Q: What surface does this 65-residue minibinder cover on its target, a COG3650 family protein from Brevundimonas?

Target: MRLILSAFATLALLSACSAAEDTPPATDVGPAPMMLGELDLNQPFHALGTEPFWGIQVTRENIVYEGVDRAQQRTRNPGVVVQGSTATYTATTDQGNALEITLTATDCSDGMSDRVYPVTARVRLGEETLLGCAASVMAMSEHEGQDAGRIVETKPAQP

Starting binder: QFIDLDKFFEARLKGRKYDYYAALYKGKTYAFRLDLKTEEWEYKRNGEKDWRLYKGKPKVNDFRR

This is the structural model for those sequences.
Amino acid sequence: MRLILSAFATLALLSACSAAEDTPPATDVGPAPMMLGELDLNQPFHALGTEPFWGIQVTRENIVYEGVDRAQQRTRNPGVVVQGSTATYTATTDQGNALEITLTATDCSDGMSDRVYPVTARVRLGEETLLGCAASVMAMSEHEGQDAGRIVETKPAQP
Amino acid sequence: QFIDLDKFFEARLKGRKYDYYAALYKGKTYAFRLDLKTEEWEYKRNGEKDWRLYKGKPKVNDFRR
Repeated sequence: MRLILSAFATLALLSACSAAEDTPPATDVGPAPMMLGELDLNQPFHALGTEPFWGIQVTRENIVYEGVDRAQQRTRNPGVVVQGSTATYTATTDQGNALEITLTATDCSDGMSDRVYPVTARVRLGEETLLGCAASVMAMSEHEGQDAGRIVETKPAQP
Repeated sequence: QFIDLDKFFEARLKGRKYDYYAALYKGKTYAFRLDLKTEEWEYKRNGEKDWRLYKGKPKVNDFRR
């Protein structure tokens, strides 16, 4: 225990390769941004498509699917895997269906309006493949009532 | 043009010029849009490029007889 006491104090501080704190991660710490292009995946966001119409709302806690004439399906947010310009969620819904959401940081058209979304979405739900777009809830809300234009994720004056 | 839709859902996208709707007819999904200024309806099937004029108001009803 003699060398361990010295090593504990110094090595924990000198290990520079990891987070500065030696404490367990606190679950109450607010989320750091997790960027996929301009989209912060730790803020509420929607993925949607129009052919057919479908929607997925993703929050830190939950993922909620809605389709045309289909029951809502829900799952806890399993966390995201981000690799380059692609983010993937993998889960099983409360109806037992496999759910895979793949987001790509590329411009996207919904095929009906003249809006441009910052993210492309591909969703596997059970045996279905659903194609569409994504943007944050806030960016979509600020763009509501506009038929055209780019949905903007970043706020001005935030250096 | 169909006159009796199986289902017609509330607007899925809302804009200044158009509101956009989903509909079902004979097992297929269709999109409808309402021009908010002219009150004209247009529709298309999933995958079609061009909108077609829809005569009258889209309804789910039993009045075909």

A: Mostly loops, including the target's nonpolar Phe53, Val68 and Met112 and its charged Glu51, Asp69, Arg115 and Asp147. All structures and binding effects here are computed, not measured. Each design is made from and compared with the best so far, called the reference.

Q: How does F9I/L13F/A22T affect the favourability of binding?

A: It is predicted to go down. In the starting binder, Phe9 rests on target Val68 and Asp69, Leu13 on target Phe53, and Ala22 on target Phe53 and Val68. Reshaping these side chains may spoil the fit, but the variant cannot be placed reliably, and no single mutation can be blamed.

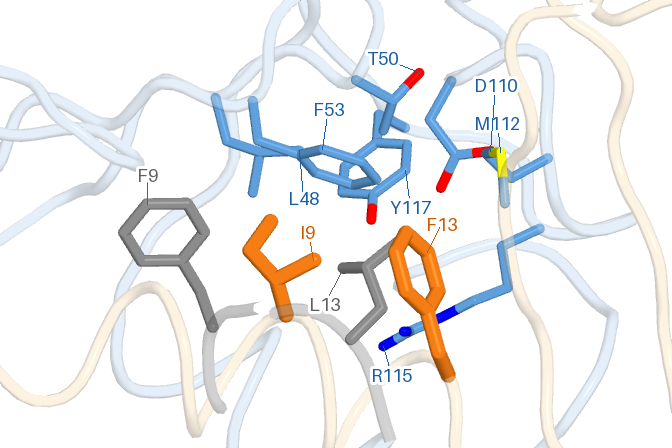
L13F and F9I, with old side chains gray, new ones orange and target residues, including Phe53, Met112 and Arg115, blue. These views use one predicted model apiece and draw its polar contacts as dashes; a bond that most other predictions lack is treated as absent in the text.

Q: What does L24R do to affinity?

A: It reduces predicted affinity. Leu24, on the binder's second strand, lies against target Asp69. Arginine could in principle pair with that acid, but there is no dependable model of the complex to show what it does.

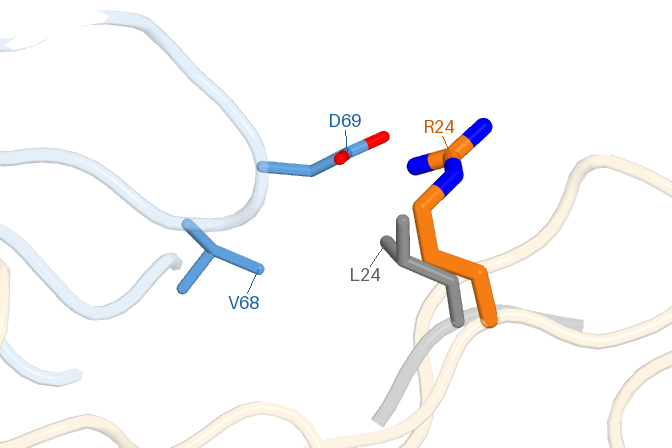
L24R, overlaid on the reference pose, with target Val68 and Asp69.

Q: Would G15A be a step backward?

A: Yes, modelled binding worsens. The binder's loop residue Gly15 only grazes target Arg115, Gly145 and Asp147. The loop may need glycine's small size or backbone freedom, though the variant's placement is too uncertain to confirm that.

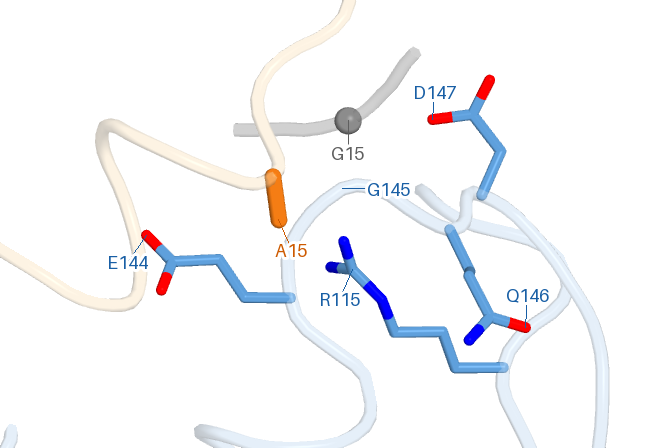
G15A, overlaid on the reference pose, with target Arg115, Gly145 and Asp147.

Q: How does binding respond to K14L?

A: It is computed to become less favourable. Lys14, in the same binder loop, hydrogen-bonds through its backbone to target Arg115. Leucine has the same backbone groups, and without a trustworthy pose the loss remains unexplained.

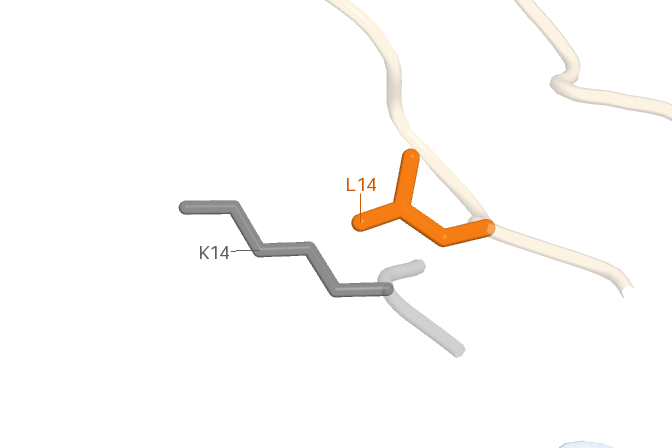
K14L, with no target residue near enough to be drawn.

Q: What does F9M/R12P/L36K do to affinity?

A: It raises predicted affinity greatly, and this design becomes the reference. Binder Arg12 touches only target Phe53, whereas Pro12 nestles against Leu48, Phe53, Trp54 and Gly55. Its compact ring plausibly suits this nonpolar patch and stiffens the loop. On the first strand, binder Met9 keeps target Val68 and trades Asp69 for Gly67. Binder position 36, in a loop, has no lasting contact either way.

Elsewhere, binder Lys7, Lys14 and Tyr20 gain packing against target Val68, Glu144 and Phe53, respectively. Binder Lys7 loses its salt bridge to target Asp69, and binder Arg16 and Tyr20 lose hydrogen bonds to target Gly145 and Met112. Better packing seems to outweigh those losses, but the mutations arrive together, so none earns the credit alone.

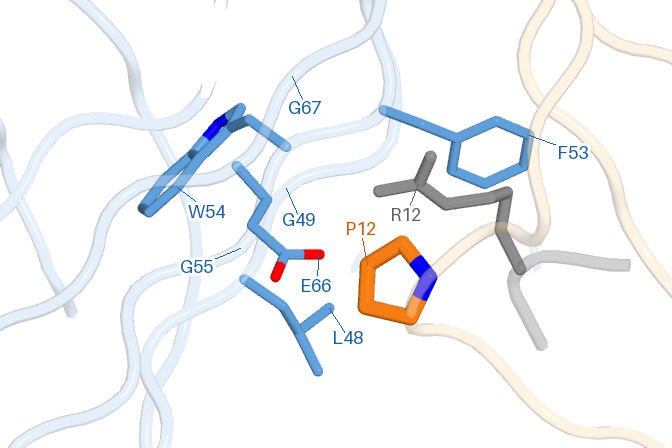
R12P with target Leu48, Phe53, Trp54 and Gly55.

Q: Would P12M set the binder back?

A: Yes, predicted binding weakens. Methionine keeps target Leu48 and Gly55 and reaches His46, but gives up Phe53 and Trp54. Binder Leu13 shifts from target Phe53 to Arg115, binder Trp51 leaves target Met112, and binder Met9 picks up target Glu66. A longer, flexible side chain appears to seat the loop less well on the aromatic residues.

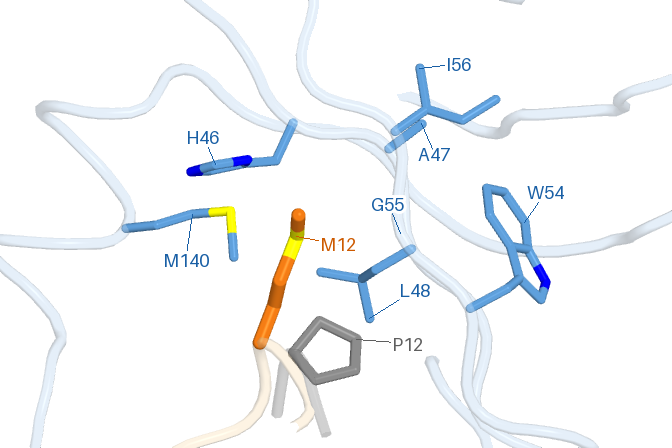
P12M with target His46, Leu48, Trp54 and Gly55.

Q: How is the favourability of binding affected by K7R?

A: It goes up in the prediction, and the mutation joins the reference. On the binder's first strand, Arg7 keeps lysine's contact with target Val68 and adds hydrogen bonds to the backbone of target Val68 and Arg70. Its broad guanidinium group can donate in several directions, which probably suits the carbonyls of this loop.

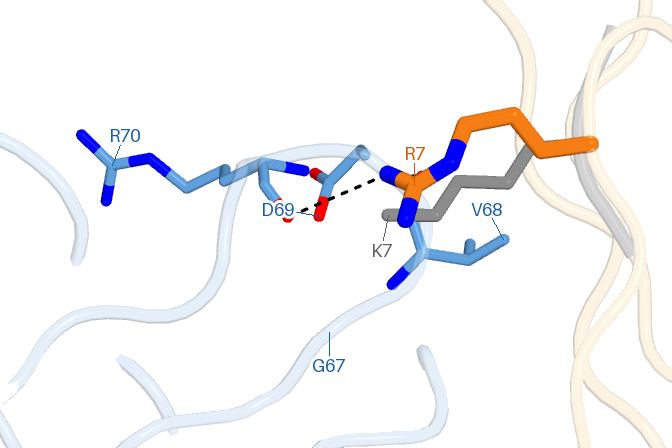
K7R with target Val68, Asp69 and Arg70.

Q: What happens to affinity with Y21W?

A: It is predicted to fall sharply. Either side chain at this second-strand position only brushes target Phe53. However, binder Pro12 loses target Phe53, Trp54 and Gly55, while binder Lys44 gains contact with target Met112. The larger ring may act indirectly, displacing the proline loop.

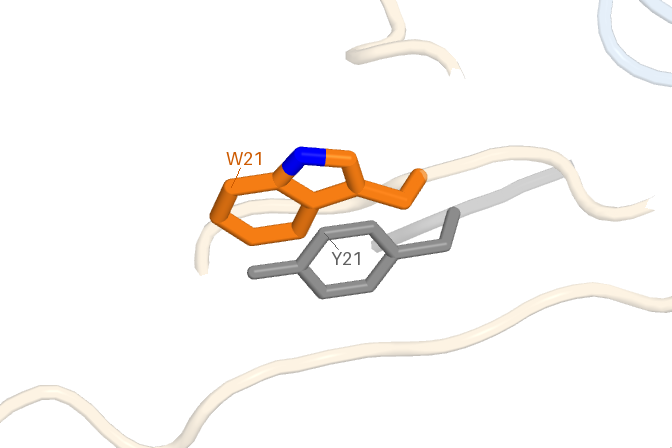
Y21W, with no target residue near enough to be drawn.

Q: Is N46T a step backward?

A: No, a predicted step forward, and it is carried into the reference. Both asparagine and threonine in this binder loop lie against target Glu51 and Pro52, so the contacts do not explain the gain. Threonine's methyl group may simply fit more snugly.

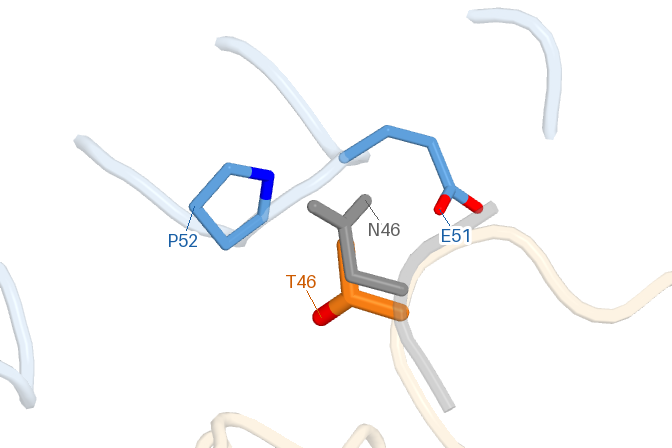
N46T with target Glu51 and Pro52.

Q: How does T29I change the favourability of binding?

A: The computed favourability drops. Thr29, on the binder's third strand, touches target Pro52, Val68 and Asp69, and so does isoleucine. With the partners unchanged, the cause is unclear, though losing a hydroxyl beside an acidic residue could matter.

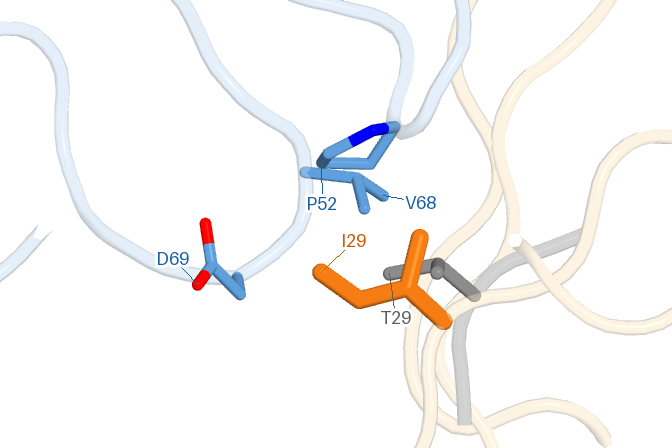
T29I with target Pro52, Val68 and Asp69.

Q: What does K14D do to affinity?

A: It lowers the expected affinity. Binder Asp14 keeps the backbone hydrogen bond to target Arg115 and adds a salt bridge with it. But it also puts negative charge near target Glu144, where lysine rests, and repulsion may outweigh the new pairing. Since leucine also fares worse, positive charge may be useful here.

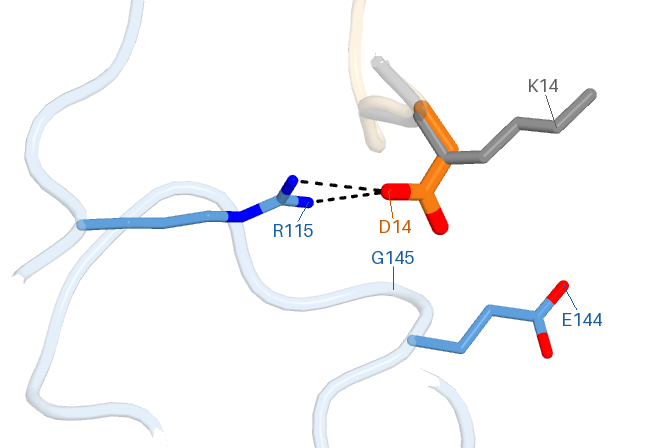
K14D with target Arg115, Glu144 and Gly145.

Q: Would K26E be a step backward?

A: No, predicted binding more or less stands still, and the reference keeps Lys26. Neither residue in this binder loop makes a persistent contact with the target, which is probably why the charge reversal matters little.

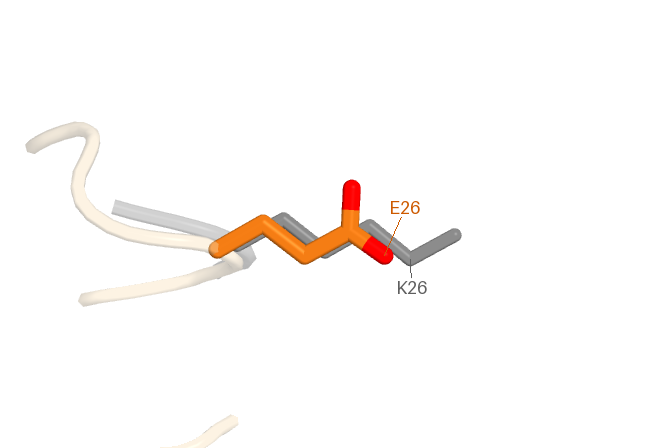
K26E, with no target residue near enough to be drawn.

Q: How is binding affected by A11S?

A: It becomes far less favourable in the model. Binder residue 11 still touches target Phe53, but neighbouring Pro12 loses target Phe53 and Gly55. Binder Arg16 stops packing against target Gly145, which instead forms a backbone hydrogen bond with binder Lys14. A hydroxyl against the aromatic ring may unsettle the whole loop.

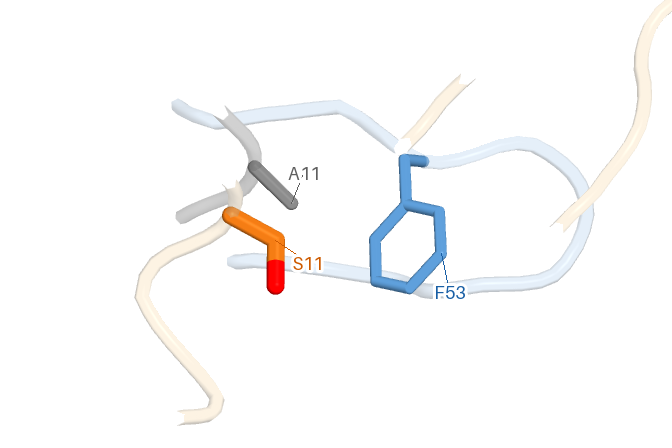
A11S with target Phe53.

Q: What does T29V do to affinity?

A: It cuts predicted affinity substantially. Valine keeps target Val68 and Asp69 but loses Pro52, and binder Leu24 comes away from target Asp69. Valine is nearly threonine's shape, with a methyl replacing the hydroxyl. Together with the isoleucine result, that suggests the hydroxyl matters, although no hydrogen bond from it to the target appears.

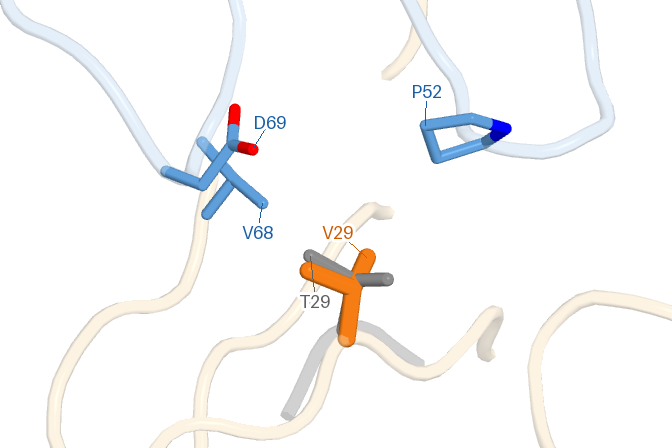
T29V with target Pro52, Val68 and Asp69.

Q: Would R16Q set the design back?

A: Yes, computed binding worsens greatly. Glutamine in this binder loop retains arginine's packing against target Gly145 and its backbone hydrogen bond to target Asp147, and even adds a backbone bond to Gly145. Binder Pro12 loses target Gly55, but the contacts hardly explain so large a drop. Arginine's charge may help near the target's acidic Glu144 and Asp147.

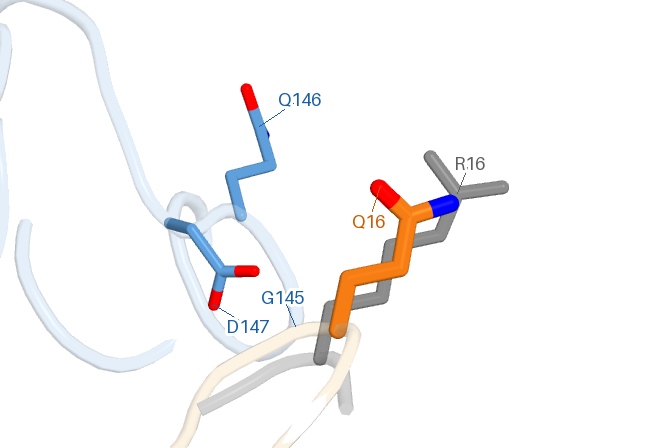
R16Q with target Gly145, Gln146 and Asp147.

Q: How does P12F affect the favourability of binding?

A: It is predicted to decline. Phenylalanine keeps target Leu48 and Trp54 but loses Phe53 and Gly55. Binder Leu13, Lys14 and Arg16 also lose their packing against target Phe53, Glu144 and Gly145, respectively. As with methionine, hydrophobic bulk seems a poor substitute for proline's shape.

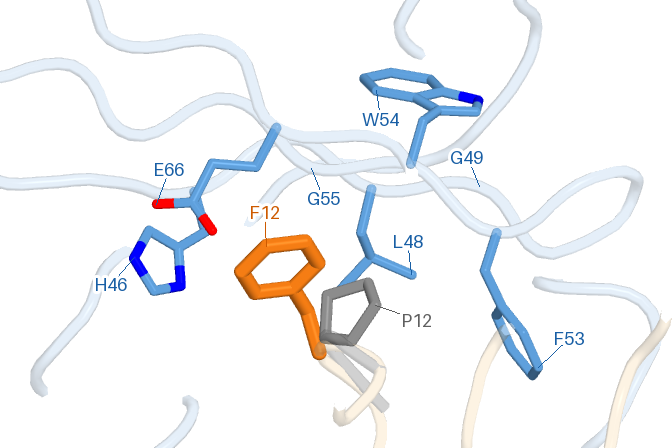
P12F with target Leu48, Phe53, Trp54 and Gly55.

Q: Which design comes out best overall?

A: The one carrying K7R/F9M/R12P/L36K/N46T. It is predicted to bind far better than the start, and its interface is modelled with confidence.

Final binder: QFIDLDRFMEAPLKGRKYDYYAALYKGKTYAFRLDKKTEEWEYKRTGEKDWRLYKGKPKVNDFRR

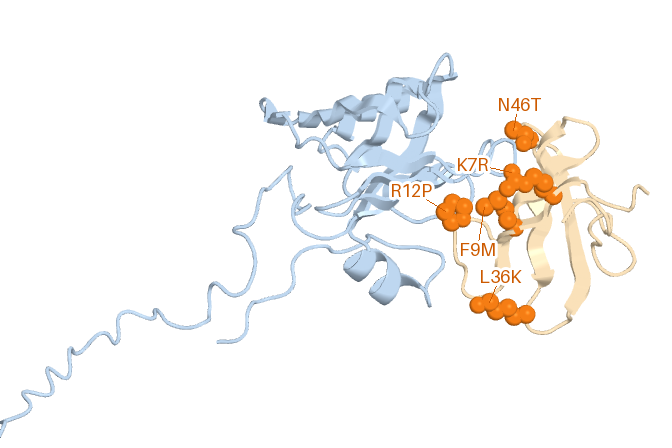
The whole final complex, with the target pale blue, the binder pale orange and side chains that differ from the start as orange spheres.

Q: What does this target want from a binder?

A: The predictions favour a close, largely nonpolar fit around target Phe53, supplied by binder Ala11, Pro12, Leu13, Tyr20, Ala22 and Ala31. Binder Met9 and Leu24 cover target Val68, and binder Trp51 helps cover target Met112.

Around that core, they favour binder Arg7 for bonding to the target's backbone, threonines at 29 and 46 beside target Pro52, and the binder's positive Lys14, Gly15, Arg16 stretch facing target Glu144 to Asp147. Binder Lys44 pairs with target Glu51, though no mutation tests it.

They disfavour bulky replacements at binder positions 12 and 21, a hydroxyl at 11, purely nonpolar side chains at 29, arginine at 24, alanine at 15, and loss of positive charge at 14 or 16. Added contacts tend not to help predicted binding when the proline loop loses its own.